Edits to a minibinder against human SEC14-like protein 5

The target was the PRELI/MSF1 domain of human SEC14-like protein 5.

Target sequence: VQRYQSPVRVYKYPFELVMAAYEKRFPTCPQIPVFLGSEVLRESRSPDGAVHVVERSCRLRVDAPRLLRKIAGVEHVVFVQTNILNWKERTLLIEAHNETFANRVVVNEHCSYTVHPENEDWTCFEQSASLDIRSFFGFENALEKIAMKQYTANVKRGKEVIEHYLNELISQGT

Starting binder sequence: MTIKEEIKELFEKVKERAKEIGSGISDETIDTSKDWLLKQVDNPNNFGFLGLPDSELILFVVFAL

Predicted starting complex, target first:
């Protein structure tokens, strides 16, 4: 199993605006080309209305050769994502895991958005992930390390998506 | 070593191991998987899925093997 933990990233915008930008990702998101779409599986709210929990299935494009798609028997990969939004505490907790190929590969991701401890008008983001490849000819750890190198190299691209929608929201308000 | 070089070295070992254990998996399937992973390393549109705004998890999913 290989694990990743991001440094804290700061958005200089209030939690509520960051959440409005985050919501632009669903049900589809043109800024994420591999994201084909999503469906809500479960939704609930706490009695006081402060906590909103949404579980979604998220479909990702597999741009693989026909040979591989036929062997796998799938045309896309499904991740299940759970969002726990607490408007009172001003936190969003995100958990995601793959449903497709779960008996071969287990991916878990955890993210949080929270209010910056020194500036209530700023938002902090943290991300962690784990990758466990179950069976790969005895080379599971080697493949996990390669995948984590690639993941680490791409981690900063996610900032561009949220900033795109933040800029869009700001321009619409003018 | 680059990520691409690591993938190439790993998949040569995978071919040898697959034959040793009598897996029945063809060299063509293994090479197709390798070539696909190599393409994903350079794909600008493959910045990952996370449902998250700030980073995307791109994981090599080995579903053919």
């Amino acid at each position: 199993v290989q694990r990743y933990q991001s440094p804290v990233r700061v958005y200089k915008y209030p939690f509520e605006l960051v959440m409005a930008a985050y919501e632009k990702r669903f049900p589809t998101c043109p800024q994420i080309p591999v994201f084909l779409g999503s469906e809500v599986l479960r939704e609930s709210r706490s009695p006081d209305g402060a906590v909103h929990v949404v579980e979604r299935s998220c479909r990702l494009r597999v741009d693989a050769p026909r040979l591989l798609r036929k062997i796998a028997g799938v045309e896309h990969v499904v991740f299940v994502q759970t969002n726990i939004l607490n408007w009172k505490e001003r936190t969003l907790l995100i958990e995601a895991h793959n449903e497709t190929f779960a008996n071969r590969v287990v991916v878990n991701e955890h993210c949080s958005y929270t209010v910056h401890p020194e500036n209530e008008d700023w938002t902090c983001f943290e991300q962690s992930a784990s990758l466990d490849i179950r069976s790969f000819f005895g080379f599971e750890n080697a493949l996990e390390k390669i995948a984590m190198k690639q993941y680490t190299a791409n981690v900063k691209r996610g900032k561009e998506v949220i900033e795109h929608y933040l800029n869009e929201l700001i321009s619409q308000g003018t | 070593m680059t990520i691409k070089e690591e993938i190439k070295e790993l998949f040569e070992k995978v071919k040898e191991r697959a034959k040793e254990i009598g897996s029945g998996i063809s060299d063509e399937t293994i090479d197709t998987s390798k070539d696909w992973l190599l393409k994903q390393v350079d794909n600008p549109n493959n910045f990952g899925f996370l449902g998250l705004p700030d980073s995307e998890l791109i994981l090599f999913v080995v579903f053919a093997l």

All structures and outcomes described here were computed predictions, untested by experiment.

(1) Swapped into the starting design, L50E and I58V left predicted binding about the same. Binder Leu50 had rested against target Glu109. In a shifted pose, Glu50 formed a salt bridge with target Arg9 and hydrogen bonds with Tyr11 and Tyr113. The binder's second helix lost contact with target Pro65 and Leu67, possibly offsetting those gains. The starting sequence remained the working design.

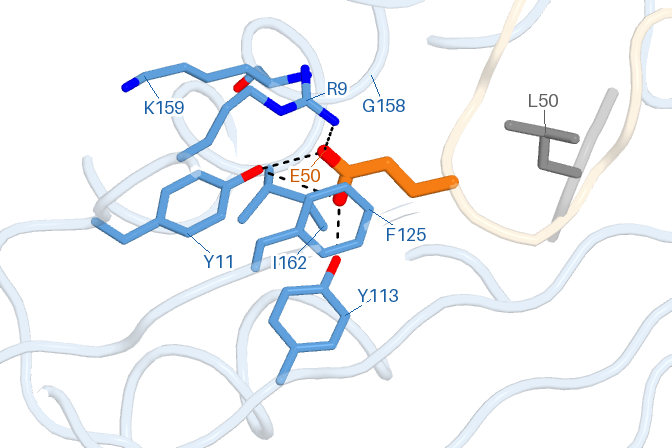
L50E near target Arg9, Tyr11 and Tyr113, with the old side chain gray, the new one orange and target residues blue. Each close-up shows one of several predicted models, with close polar atoms joined by dashes; the discussion ignores those that don't recur across predictions.

(2) In silico, the affinity of the L10V, T29W, N46W variant declined relative to the working design. The shorter Val10 kept target Phe139 and Leu143 but lost Ile146, while Trp29 lay against target Leu67, Leu68, Ile71 and Phe136. The pose moved, and looser packing along the binder's first helix may have outweighed the added hydrophobic contact. The edits were dropped.

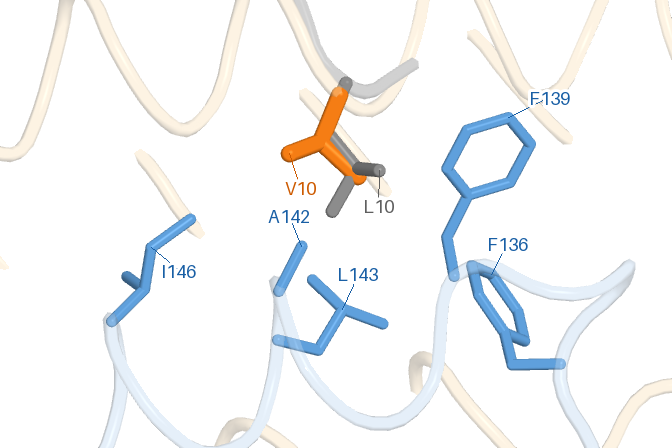
L10V near target Phe139, Leu143 and Ile146.

(3) For L50Q with I58V, modelled binding persisted essentially unchanged. Gln50 hydrogen-bonded to target Gln127, and Val58 settled among target Val105, Leu131, Ile133 and Ala147. Binder loop residues Pro44, Asn45 and Phe47 gave up contacts, suggesting an even trade. Neither edit was kept.

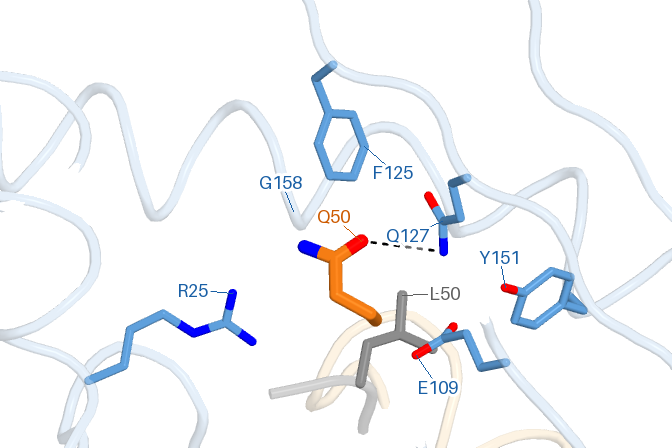
L50Q near target Glu109, Gln127 and Tyr151.

(4) In the V41H, G51Y, D54M variant, the predicted interaction was preserved. Previously little-used positions found partners: His41 hydrogen-bonded to target Gln150, Tyr51 met target Ile32 and Val34, and Met54 reached target Leu60, Val77 and Phe79. Binder Phe47 and Phe49 lost hydrophobic partners as the pose shifted, perhaps cancelling the benefit. The working design stood.

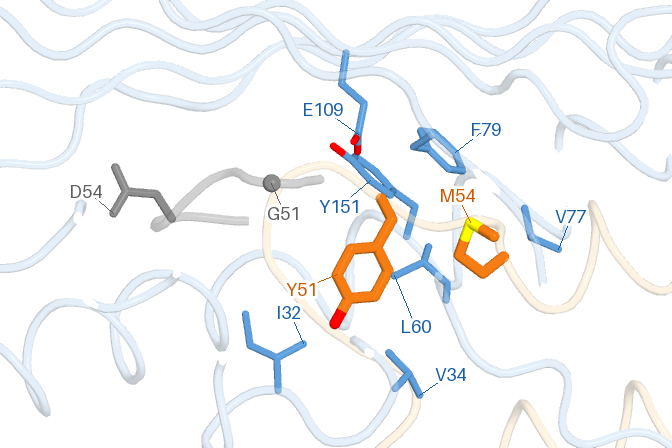
D54M and G51Y near target Ile32, Val34, Leu60 and Phe79.

(5) Introduced together, T32E and P53L impaired predicted binding and were discarded. Binder Thr32 had nestled against target Pro65, Leu67 and Leu68, a nonpolar patch that Glu32 only grazed, plausibly because its charge was unsuited there. Leu53 gained little contact, and removing proline near the start of the third helix may also have mattered.

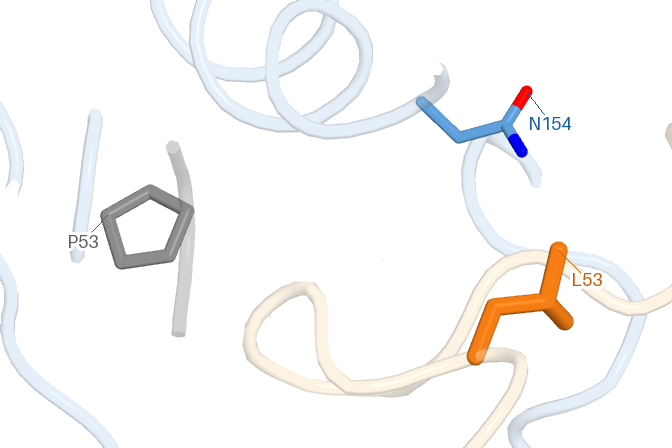
P53L near target Asn154.

(6) The computed affinity of the T29W, V41L, P53Y variant declined slightly, and it was set aside. Binder Pro53 had lacked a steady partner, whereas Tyr53 hydrogen-bonded to target Arg9 and lay along the helix bearing Asn154. Trp29 and Leu41 firmed up marginal contacts. However, the pose changed, parting binder Trp36 from target Leu68 and binder Phe63 from target Ala72, so the extra bulk may have displaced useful packing.

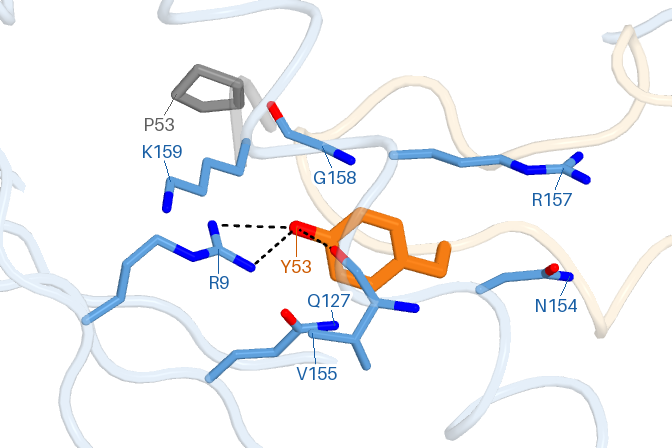
P53Y near target Arg9, Gln127 and Asn154.

(7) With V14E and F49Y, predicted binding deteriorated sharply, and both edits were rejected. The binder could not be placed reliably, leaving no new contacts to interpret. Binder Val14 had sat against target Phe136, Phe137 and Phe139, where burying a charge would probably be costly. A penalty from adding a hydroxyl to binder Phe49, formerly beside target Phe35, Cys58 and Leu60, could not be excluded.

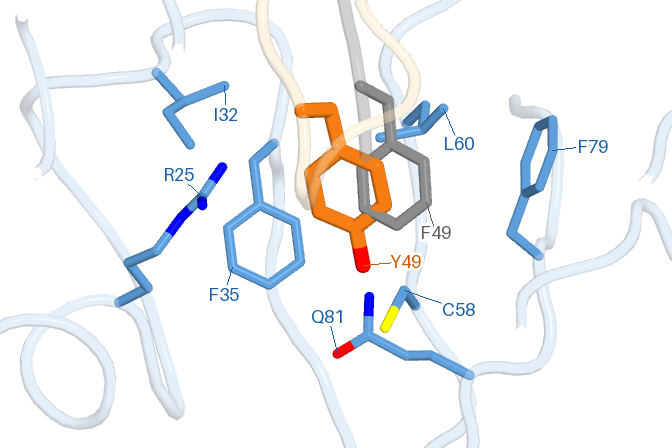
F49Y with target Phe35, Cys58 and Leu60.

(8) In the L52H, D54S, I58V variant, the modelled interaction was maintained. From largely unengaged positions, His52 reached target Val34, Ser54 target Val107, and Val58 target Phe101 and Val105. The shifted binder lost second-helix contacts with target Leu67 and Leu68, which may have balanced these additions. The edits were not retained.

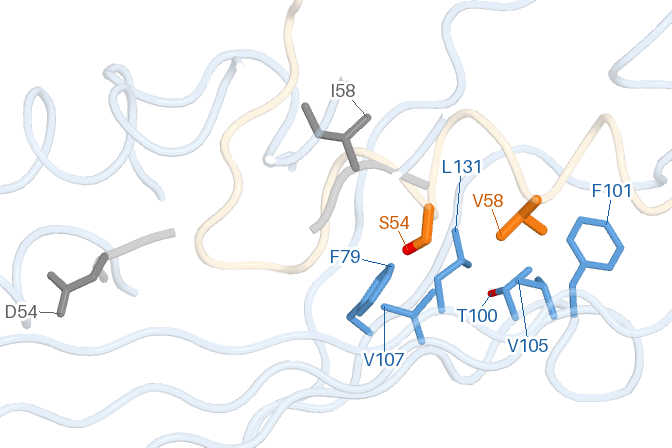
D54S and I58V near target Phe101, Val105 and Val107.

(9) Swapped into the working design, L50Q, D54S and I58V did not appreciably alter predicted binding. Gln50 now hydrogen-bonded to target Tyr11 and Tyr113, as Glu50 had in variant 1, but the pose moved and binder Pro44 lost its backbone hydrogen bond to target Arg157. Reaching these tyrosines from position 50 seemed to cost contacts elsewhere. The starting sequence was again carried forward.

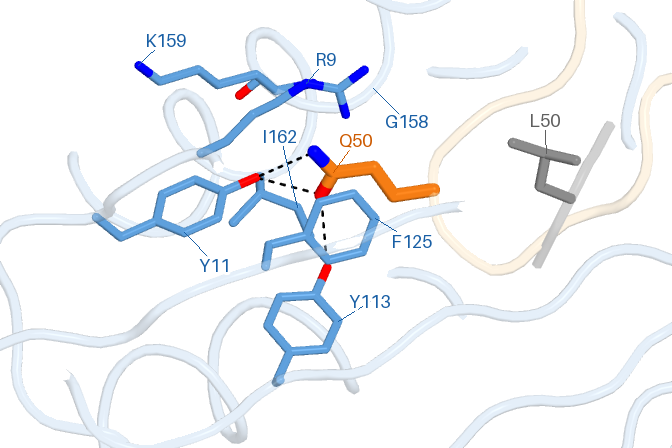
L50Q near target Tyr11, Tyr113 and Phe125.

(10) In silico, the affinity of the L52Y, S55L variant improved slightly, making it the working design. Neither position had held a steady target contact. Leu55 now fitted against target Val107, Ala147 and Tyr151, while Tyr52 merely brushed target Glu109. Filling a hydrophobic space that serine left open was the likelier explanation, although the edits were not tested separately.

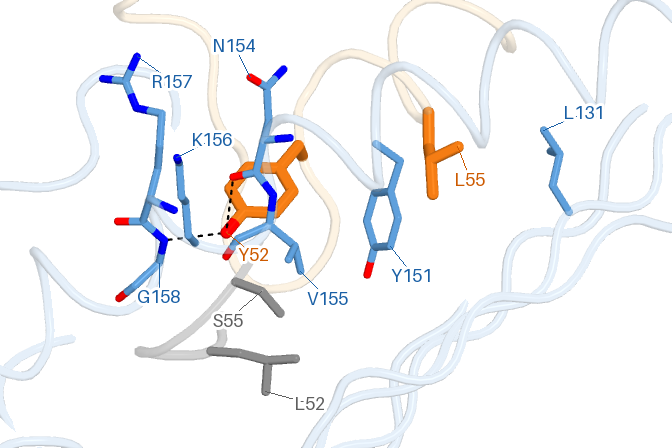
L52Y and S55L near target Leu131, Tyr151 and Asn154.

(11) For R17K, F47V and F49D, expected binding stayed level with the working design. Lys17 retained target Phe137 and Phe139, and Val47 retained target Ile32 and Arg157. Asp49 formed a salt bridge with target Arg25, which Phe49 had leaned against. Lost packing, including binder Leu55 against target Ala147, may have offset the new charge pair. The variant was not adopted.

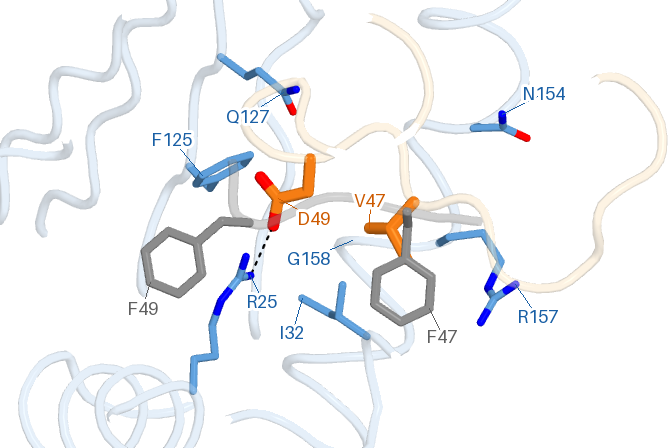
F49D and F47V near target Arg25, Ile32 and Arg157.

(12) In the L50Q, L55F, F63Y variant, the predicted interaction was slightly strengthened. Phe55 kept the leucine's partners and added target Leu131 and Met148, consistent with room for a larger hydrophobic group. Gln50 exchanged target Ile94, Glu109 and Cys111 for Arg25, while Tyr63 held target Ala72 and Phe101 but lost Arg104. No edit could be credited alone, and all three entered the working design.

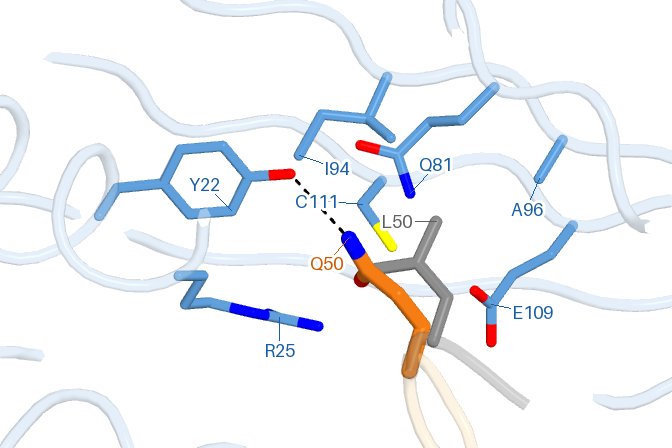
L50Q near target Arg25, Ile94 and Glu109.

(13) Placed in the working design, R17K, L59I and A64V made little difference to modelled binding and were not kept. Lys17 preserved the arginine's contacts, Ile59 added target Val107, and Val64 added target Ala72. Binder Phe60 lost target Val74 and Phe101, so these conservative edits appeared mainly to redistribute packing.

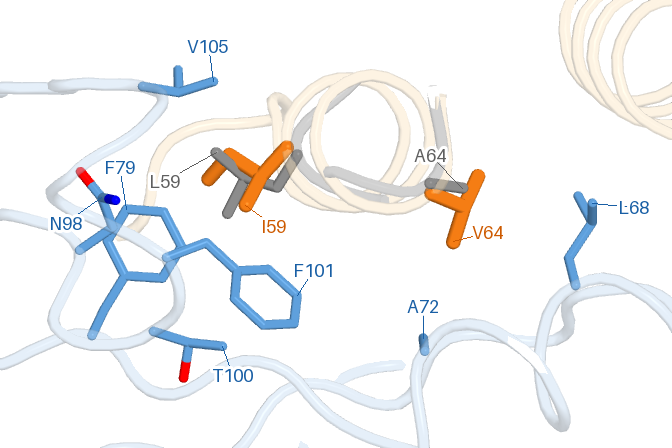
L59I and A64V near target Ala72, Phe79 and Val105.

(14) The computed affinity of the R17K, F49D, A64V variant improved over the working design, and the edits were kept. Binder Phe49 had touched target Ile32. Asp49 instead formed a salt bridge with target Arg9 and hydrogen bonds with Tyr11, Tyr113 and the Lys159 backbone, donors well suited to a carboxylate. Lys17 and Val64 behaved as in variant 13. The polar network plausibly contributed, but F49D had brought no net gain in variant 11, where it paired with target Arg25, so any benefit probably depended on the surrounding binder residues.

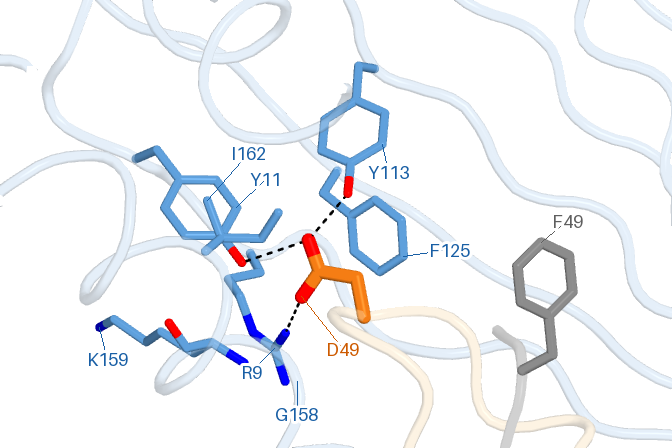
F49D near target Arg9, Tyr11, Tyr113 and Lys159.

Variant 14 was the best design overall, with a confidently modelled interface and far better predicted binding than the start. Its net edits were R17K, F49D, L50Q, L52Y, S55F, F63Y and A64V.

Final binder sequence: MTIKEEIKELFEKVKEKAKEIGSGISDETIDTSKDWLLKQVDNPNNFGDQGYPDFELILFVVYVL

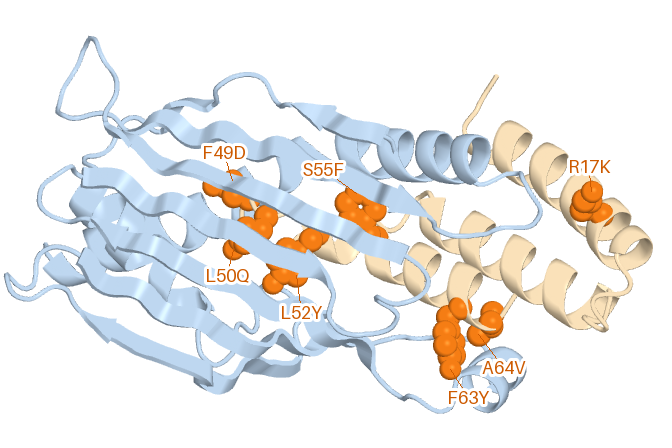
The final complex, with the target pale blue, the binder pale orange and side chains that differ from the start as orange spheres.

The predictions favored a largely hydrophobic interface with a polar loop. Binder Leu10 and Val14 covered the target surface from Phe136 to Ile146, and binder Thr32 and Trp36 covered target Pro65 and Leu68. In the third helix, a large hydrophobic residue at 55 suited the space by target Val107, Met148 and Tyr151, while aromatics at 52, 60 and 63 extended the packing. In the loop, the favored combination placed a carboxylate at 49 against target Arg9, Tyr11 and Tyr113, and an amide at 50 against target Tyr22, Arg25 and Gln81. The predictions disfavored variants with glutamate at binder position 14 or 32, a shorter side chain at 10, tryptophan at 29 or a replacement for Pro53, although each was tried only alongside other edits.